Designing a minibinder for a Nocardia DUF4440 protein

The target is a DUF4440 domain-containing protein from Nocardia.

Target sequence: MRPNLNDPTADPTTQAVAAELAGELQRALETGDADLYDNSFAADVLWGTPFGALVIGHSQINAIHRGMMQPANSPAPASRFEVVVATSPAPGLIVTQIRRQAVDPGGFSEVALYVLVEREGKWWLSAAQNTPIDESKSALKRANSDSAS

Starting binder sequence: IREAYEKVIARLSKSKDKFLQGQKAKLIELYGMLIQLLEVGVEVPPEGFAWMMSPIDDATEQLRLRGE

All structures and binding outcomes described here are computed predictions, not laboratory measurements.

1. Problem: What does L37E, in the binder's second helix, do? Solution: It is predicted to leave binding about the same. Leu37 rests against the target's Thr49 and Phe51, and glutamate keeps both contacts while adding a hydrogen bond to Thr49. That bond may offset the cost of putting a charge beside an aromatic ring. A tie is not carried forward, so the starting design remains the running best.

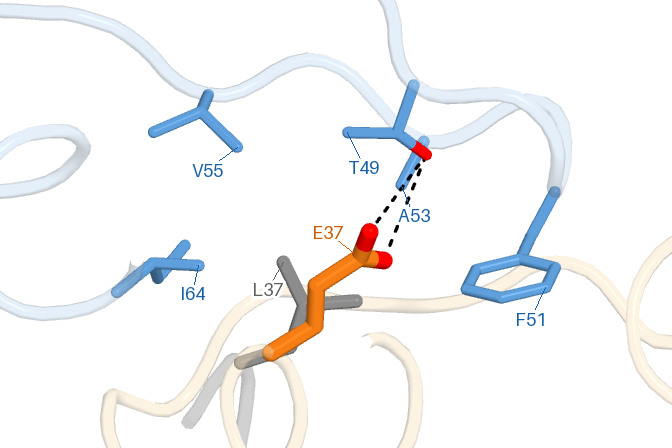
L37E, with the old side chain in gray, the new one in orange and target residues, including Thr49 and Phe51, in blue. The close-ups each come from a single predicted structure, whose polar contacts are dashed; the text goes by what most predictions agree on, which may be fewer bonds.

2. Problem: How does G48W, in the third helix, fare? Solution: The variant is level with the running best by the score. Gly48 only grazes the target's Phe51, whereas tryptophan lies against both Phe51 and Ala53. Losses elsewhere may cancel the gain: the binder's Leu34 and Leu37 part from the target's Phe51 and Thr49, respectively, and a backbone hydrogen bond to target Gly106 disappears.

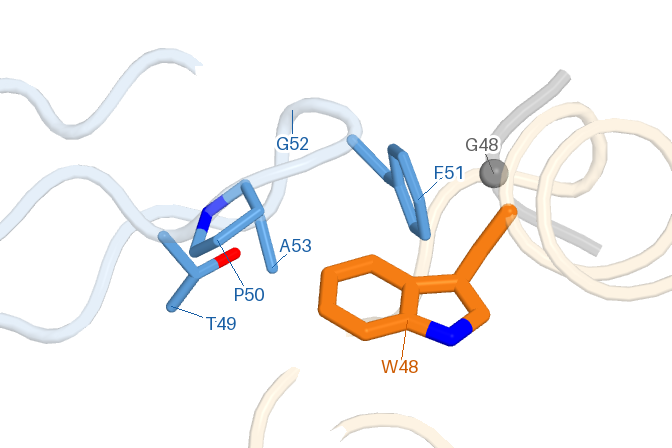
G48W, shown with target residues Thr49 through Ala53.

3. Problem: What follows from E29Y in the second helix? Solution: It is expected neither to help nor to hurt. Glu29 forms a salt bridge with the target's Arg100 and touches Phe108. Tyrosine hydrogen-bonds to that arginine, keeps Phe108 and reaches the target's Met68 and Pro77. The wider packing seems to be an even trade for the charge pair.

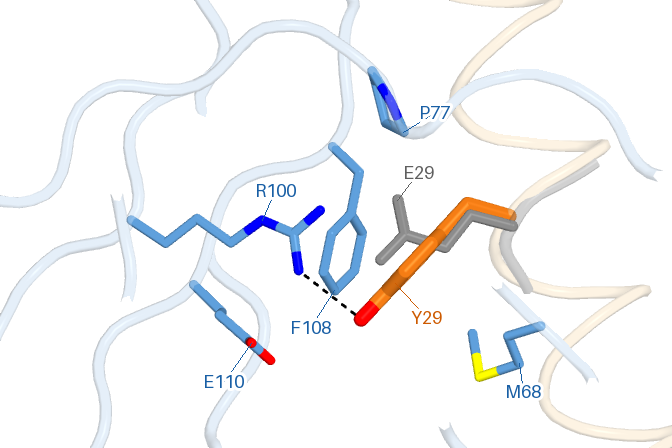
E29Y among the target's Met68, Pro77, Arg100 and Phe108.

4. Problem: What about V44A, in the loop between the second and third helices? Solution: This change is predicted to diminish binding and is dropped. Valine brushes the target's Phe51 and Ala53, and alanine brushes only Ala53. The binder's Leu37, Val40 and Pro45 also lose touch with the target's Thr49, Gln60 and Ala53, respectively. Despite its light contact, valine may help hold these neighbors in position.

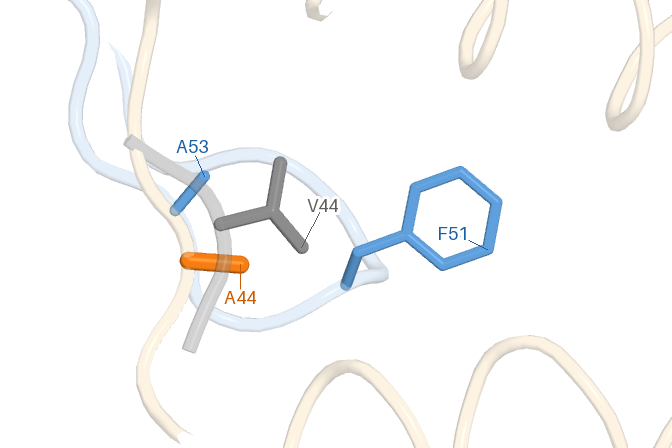
V44A beside the target's Phe51 and Ala53.

5. Problem: How does the second helix take L37F? Solution: The variant is inferior by the score, so leucine stays. Phenylalanine keeps the target's Thr49 and Phe51 and adds Ala53, Val55 and Ile64. However, binder Leu34 leaves Phe51, and binder Gln23 loses its backbone-to-backbone hydrogen bond with target Gly106. Since the slimmer glutamate is tolerated here, the ring's bulk may be disturbing the fit elsewhere.

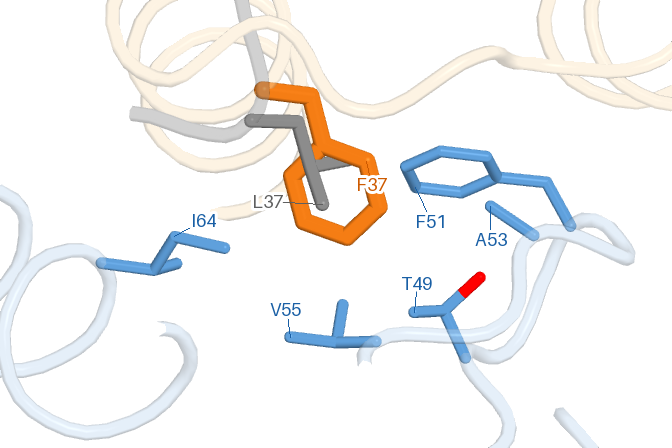
L37F with target residues Thr49, Phe51, Ala53, Val55 and Ile64.

6. Problem: What is the effect of F19Y, early in the second helix? Solution: It is predicted to boost binding, and this variant becomes the running best. Both rings sit against the target's Pro105 and Gly106, while binder Leu30 gains a contact with target Phe51. The added hydroxyl may suit a partly exposed spot beside a target loop, but it makes no new hydrogen bond to the target, so the cause is uncertain.

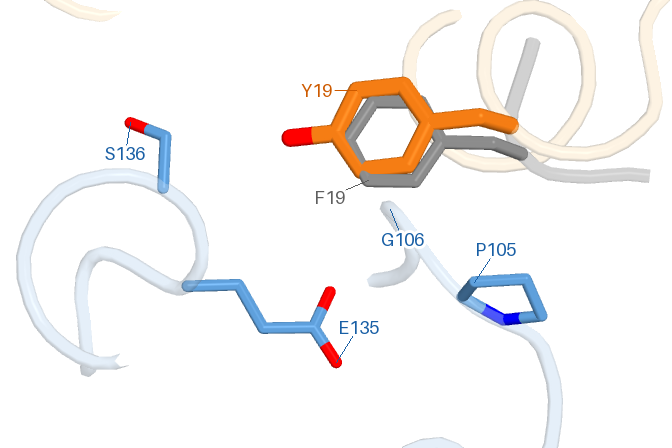
F19Y near the target's Pro105, Gly106, Glu135 and Ser136.

7. Problem: With Tyr19 in place, what does P55L in the third helix do? Solution: This change is expected to help, and it joins F19Y in the running best. Neither proline nor leucine makes lasting contact with the target. Elsewhere, binder Met33 picks up target Pro50, a contact also seen in the starting design, and binder Leu30 lets go of target Phe51. Proline lacks the backbone NH that helices use for hydrogen bonding, so leucine plausibly steadies the helix.

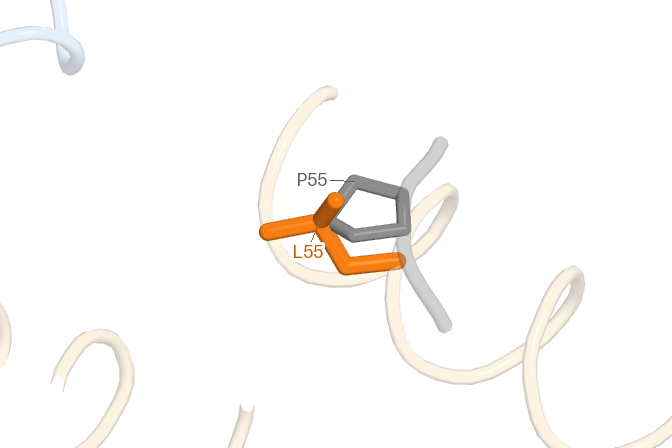
P55L in the binder, with no target residue close enough to draw.

8. Problem: How does Q36F, in the second helix, compare? Solution: Predicted binding hardly moves, and the running best keeps glutamine. Both side chains lie against the target's Ile64, Gly67 and Met68. The ring finds no new partner on this target helix, which suggests that glutamine already covers the patch adequately.

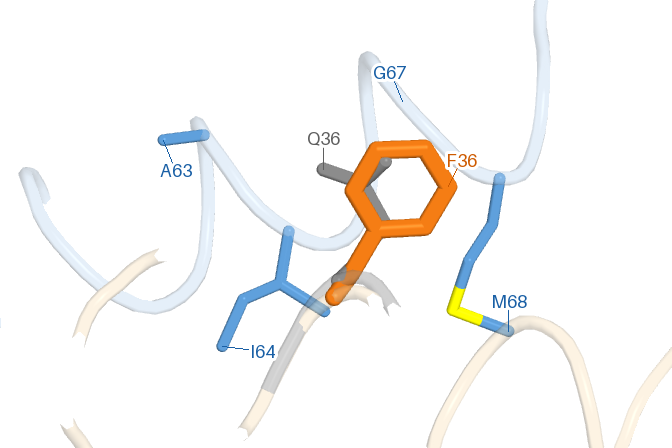
Q36F alongside target residues Ala63, Ile64, Gly67 and Met68.

9. Problem: What does E29Y do now that the binder carries Tyr19 and Leu55? Solution: By the score, it ties with the running best. The salt bridge to the target's Arg100 again gives way to a hydrogen bond and packing, with Phe108 retained and Met68 and Pro77 added. The two adopted changes do not appear to alter this trade, and Glu29 stays.

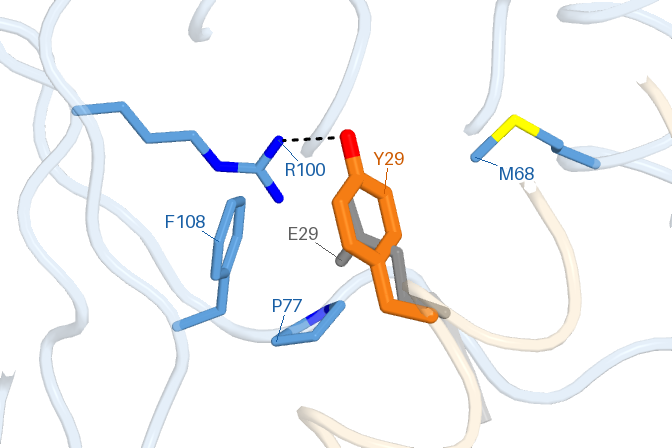
E29Y with the target's Met68, Pro77, Arg100 and Phe108.

10. Problem: What comes of D58I in the third helix? Solution: No real difference in binding is expected. Asp58 sits close to the target's Asp134, another negative charge. Isoleucine removes that pairing but forms no steady contact of its own. The repulsion may be weak to begin with, perhaps because water screens it.

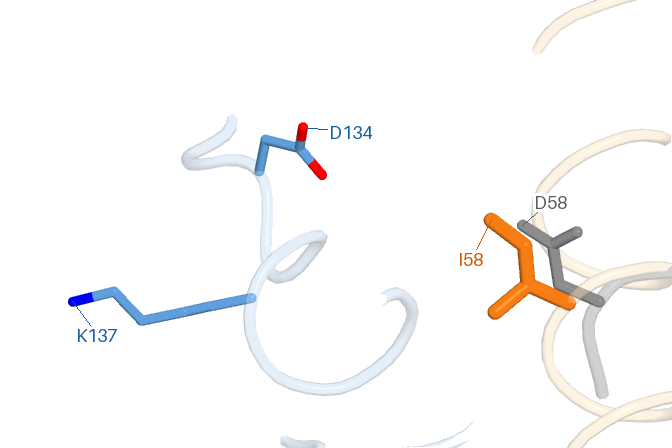
D58I shown with the target's Asp134 and Lys137.

11. Problem: How does the third helix respond to G48L? Solution: The change is predicted to diminish binding sharply and is discarded. Leucine presses on the target's Phe51, which glycine only skims, but binder Leu37 loses both Thr49 and Phe51 on the target, and binder Pro45 loses target Gly52. Size alone cannot explain this, since tryptophan is tolerated in the starting design. Leucine's branched shape may displace Leu37 from Phe51 in a way the flat ring does not.

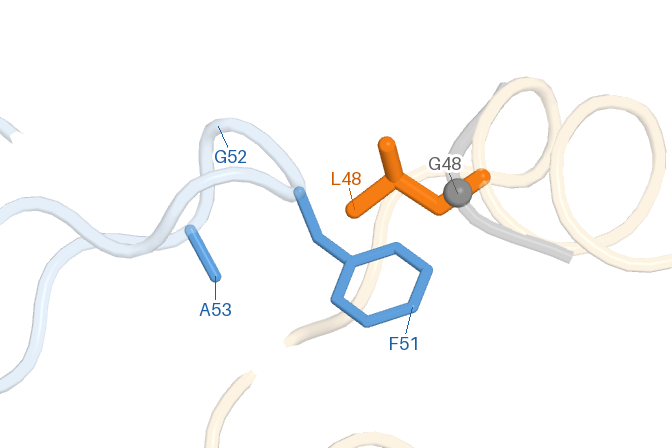
G48L next to target residues Phe51, Gly52 and Ala53.

12. Problem: What happens with V40Y, at the end of the second helix? Solution: The variant is neither superior nor inferior by the score. Valine touches the target's Gln60 and Ile64, while tyrosine touches Ala63 and Ile64 and makes a backbone hydrogen bond with Gln60. Binder Val42 loses its own contact with Gln60, possibly offsetting the new bond.

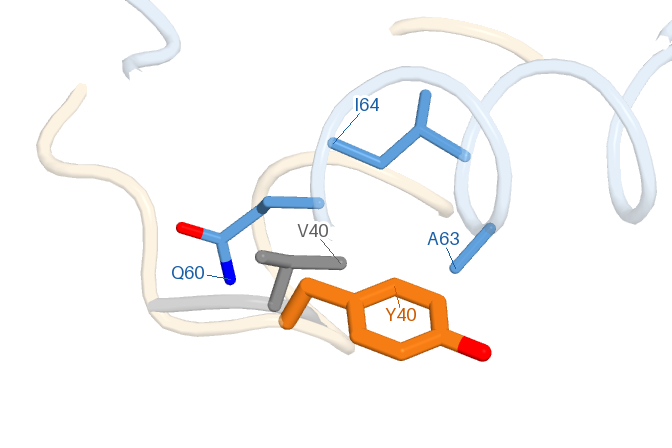
V40Y beside the target's Gln60, Ala63 and Ile64.

13. Problem: Where does Q36M, in the second helix, leave the design? Solution: Binding is predicted to stay much as it is. Methionine keeps glutamine's contacts with the target's Ile64 and Gly67 but not Met68. As with phenylalanine, a more hydrophobic side chain brings no evident benefit at this position.

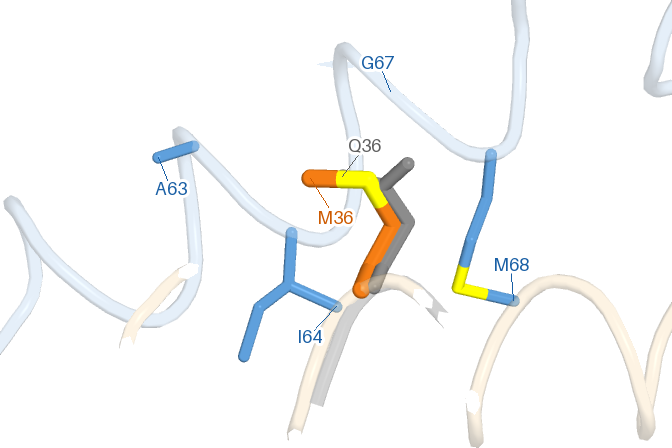
Q36M with the target's Ala63, Ile64, Gly67 and Met68.

14. Problem: What does K18M do near the start of the second helix? Solution: Its expected effect is neutral. Lysine leans on the target's Pro105, whereas methionine scarcely reaches it. Giving up both the charge and some packing at no clear cost suggests that this position contributes little.

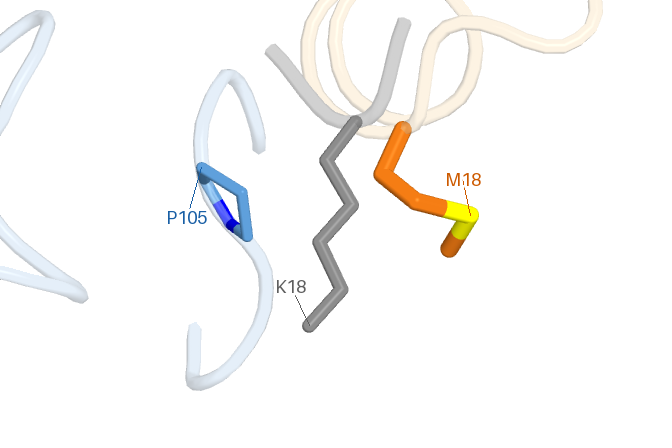
K18M and the target's Pro105.

15. Problem: How does K26T, in the second helix, turn out? Solution: It matches the running best by the score. Lysine lies along the target's Gly107 and Phe108. Threonine still touches Phe108 and hydrogen-bonds to the target backbone at Gly106 and Phe108. Meanwhile, binder Gln23 loses its side-chain bond to Gly106 and binder Gln36 leaves target Met68, so gains and losses may balance.

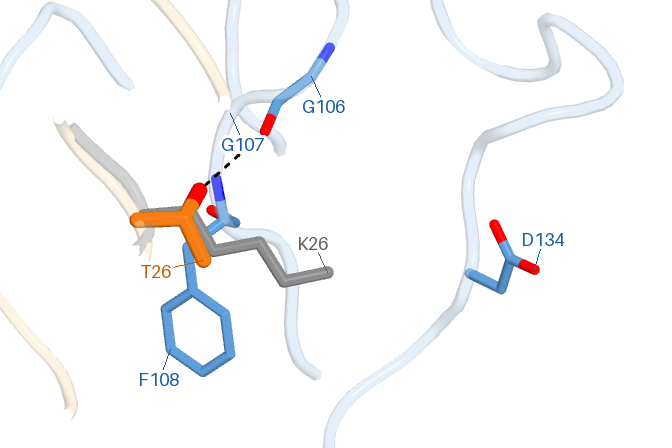
K26T among target residues Gly106, Gly107, Phe108 and Asp134.

16. Problem: What is the result of L34D in the second helix? Solution: It is expected to hurt badly, so leucine is retained. Aspartate still touches the target's Phe51, as leucine does, but binder Met52 loses its contact with that ring. The likely cost is burying a short, charged side chain against a hydrophobic surface. Unlike glutamate at binder position 37, it gains no hydrogen bond to the target in return.

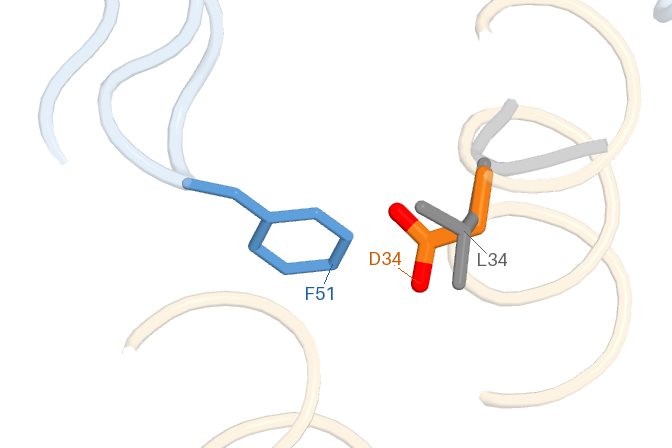
L34D next to the target's Phe51.

17. Problem: What about Q23V in the second helix? Solution: The prediction is for essentially unchanged binding. Gln23 hydrogen-bonds to the backbone of the target's Gly106 through both its own backbone and its side chain. Valine preserves the first bond and replaces the second with packing, apparently an adequate substitute.

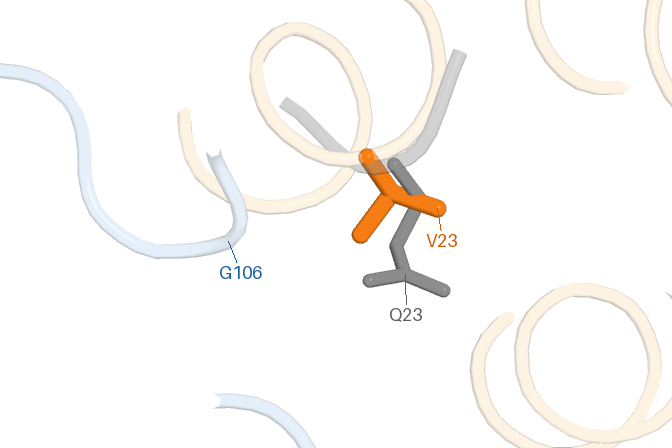
Q23V shown with the target's Gly106.

18. Problem: How does V40L, at the end of the second helix, perform? Solution: The score puts it about even with the running best. Leucine keeps valine's contact with the target's Ile64 but not Gln60. Binder Val42 also leaves the target's Val55 and Gln60, and binder Gln36 leaves target Met68. These losses cost little, so this edge of the interface seems forgiving.

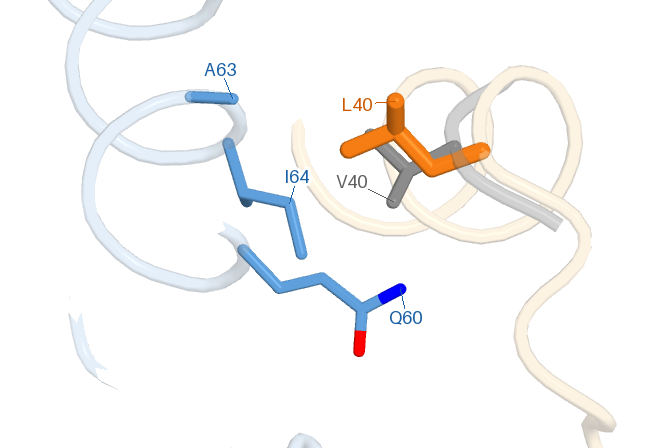
V40L alongside target residues Gln60, Ala63 and Ile64.

19. Problem: What does G32E do in the middle of the second helix? Solution: It is predicted neither to boost nor to diminish binding, and glycine stays. Gly32 makes only glancing contact with the target's Met68, while glutamate settles against Met68 and Asn73. The contacts do not explain why the extra packing brings no gain.

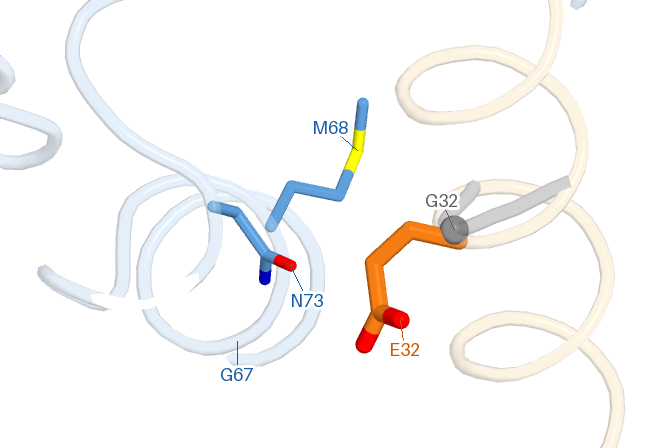
G32E near the target's Gly67, Met68 and Asn73.

The overall best design carries F19Y+P55L. It is far superior to the starting design by the score, and its interface is predicted with confidence.

Final binder sequence: IREAYEKVIARLSKSKDKYLQGQKAKLIELYGMLIQLLEVGVEVPPEGFAWMMSLIDDATEQLRLRGE

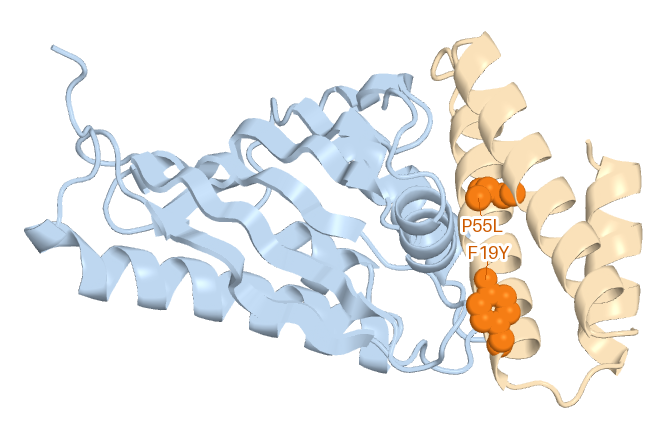
The final complex, with the target in pale blue, the binder in pale orange and the side chains of F19Y+P55L as orange spheres.

The predictions favor a binder that surrounds the target's Phe51 and its neighbors with hydrophobic side chains, here Met33, Leu34, Leu37, Trp51 and Met52. They also favor valine over alanine at binder position 44 in the adjoining loop. Along the target's Pro105 to Phe108 loop, they prefer tyrosine to phenylalanine at binder position 19, while position 23 supplies a backbone hydrogen bond with either glutamine or valine. In the third helix they prefer leucine to proline at position 55, probably for the sake of the binder's own fold.

Other binder positions allow more choice. Glutamate or tyrosine at 29 can partner the target's Arg100, and the target helix around Ile64 accepts glutamine, phenylalanine or methionine at 36 and valine, tyrosine or leucine at 40. The changes the predictions disfavor all cluster around the target's Phe51: alanine at binder position 44, phenylalanine at 37 and, most strongly, aspartate at 34 or leucine at 48. Near that ring, they favor preserving the existing fit over reaching for extra contacts.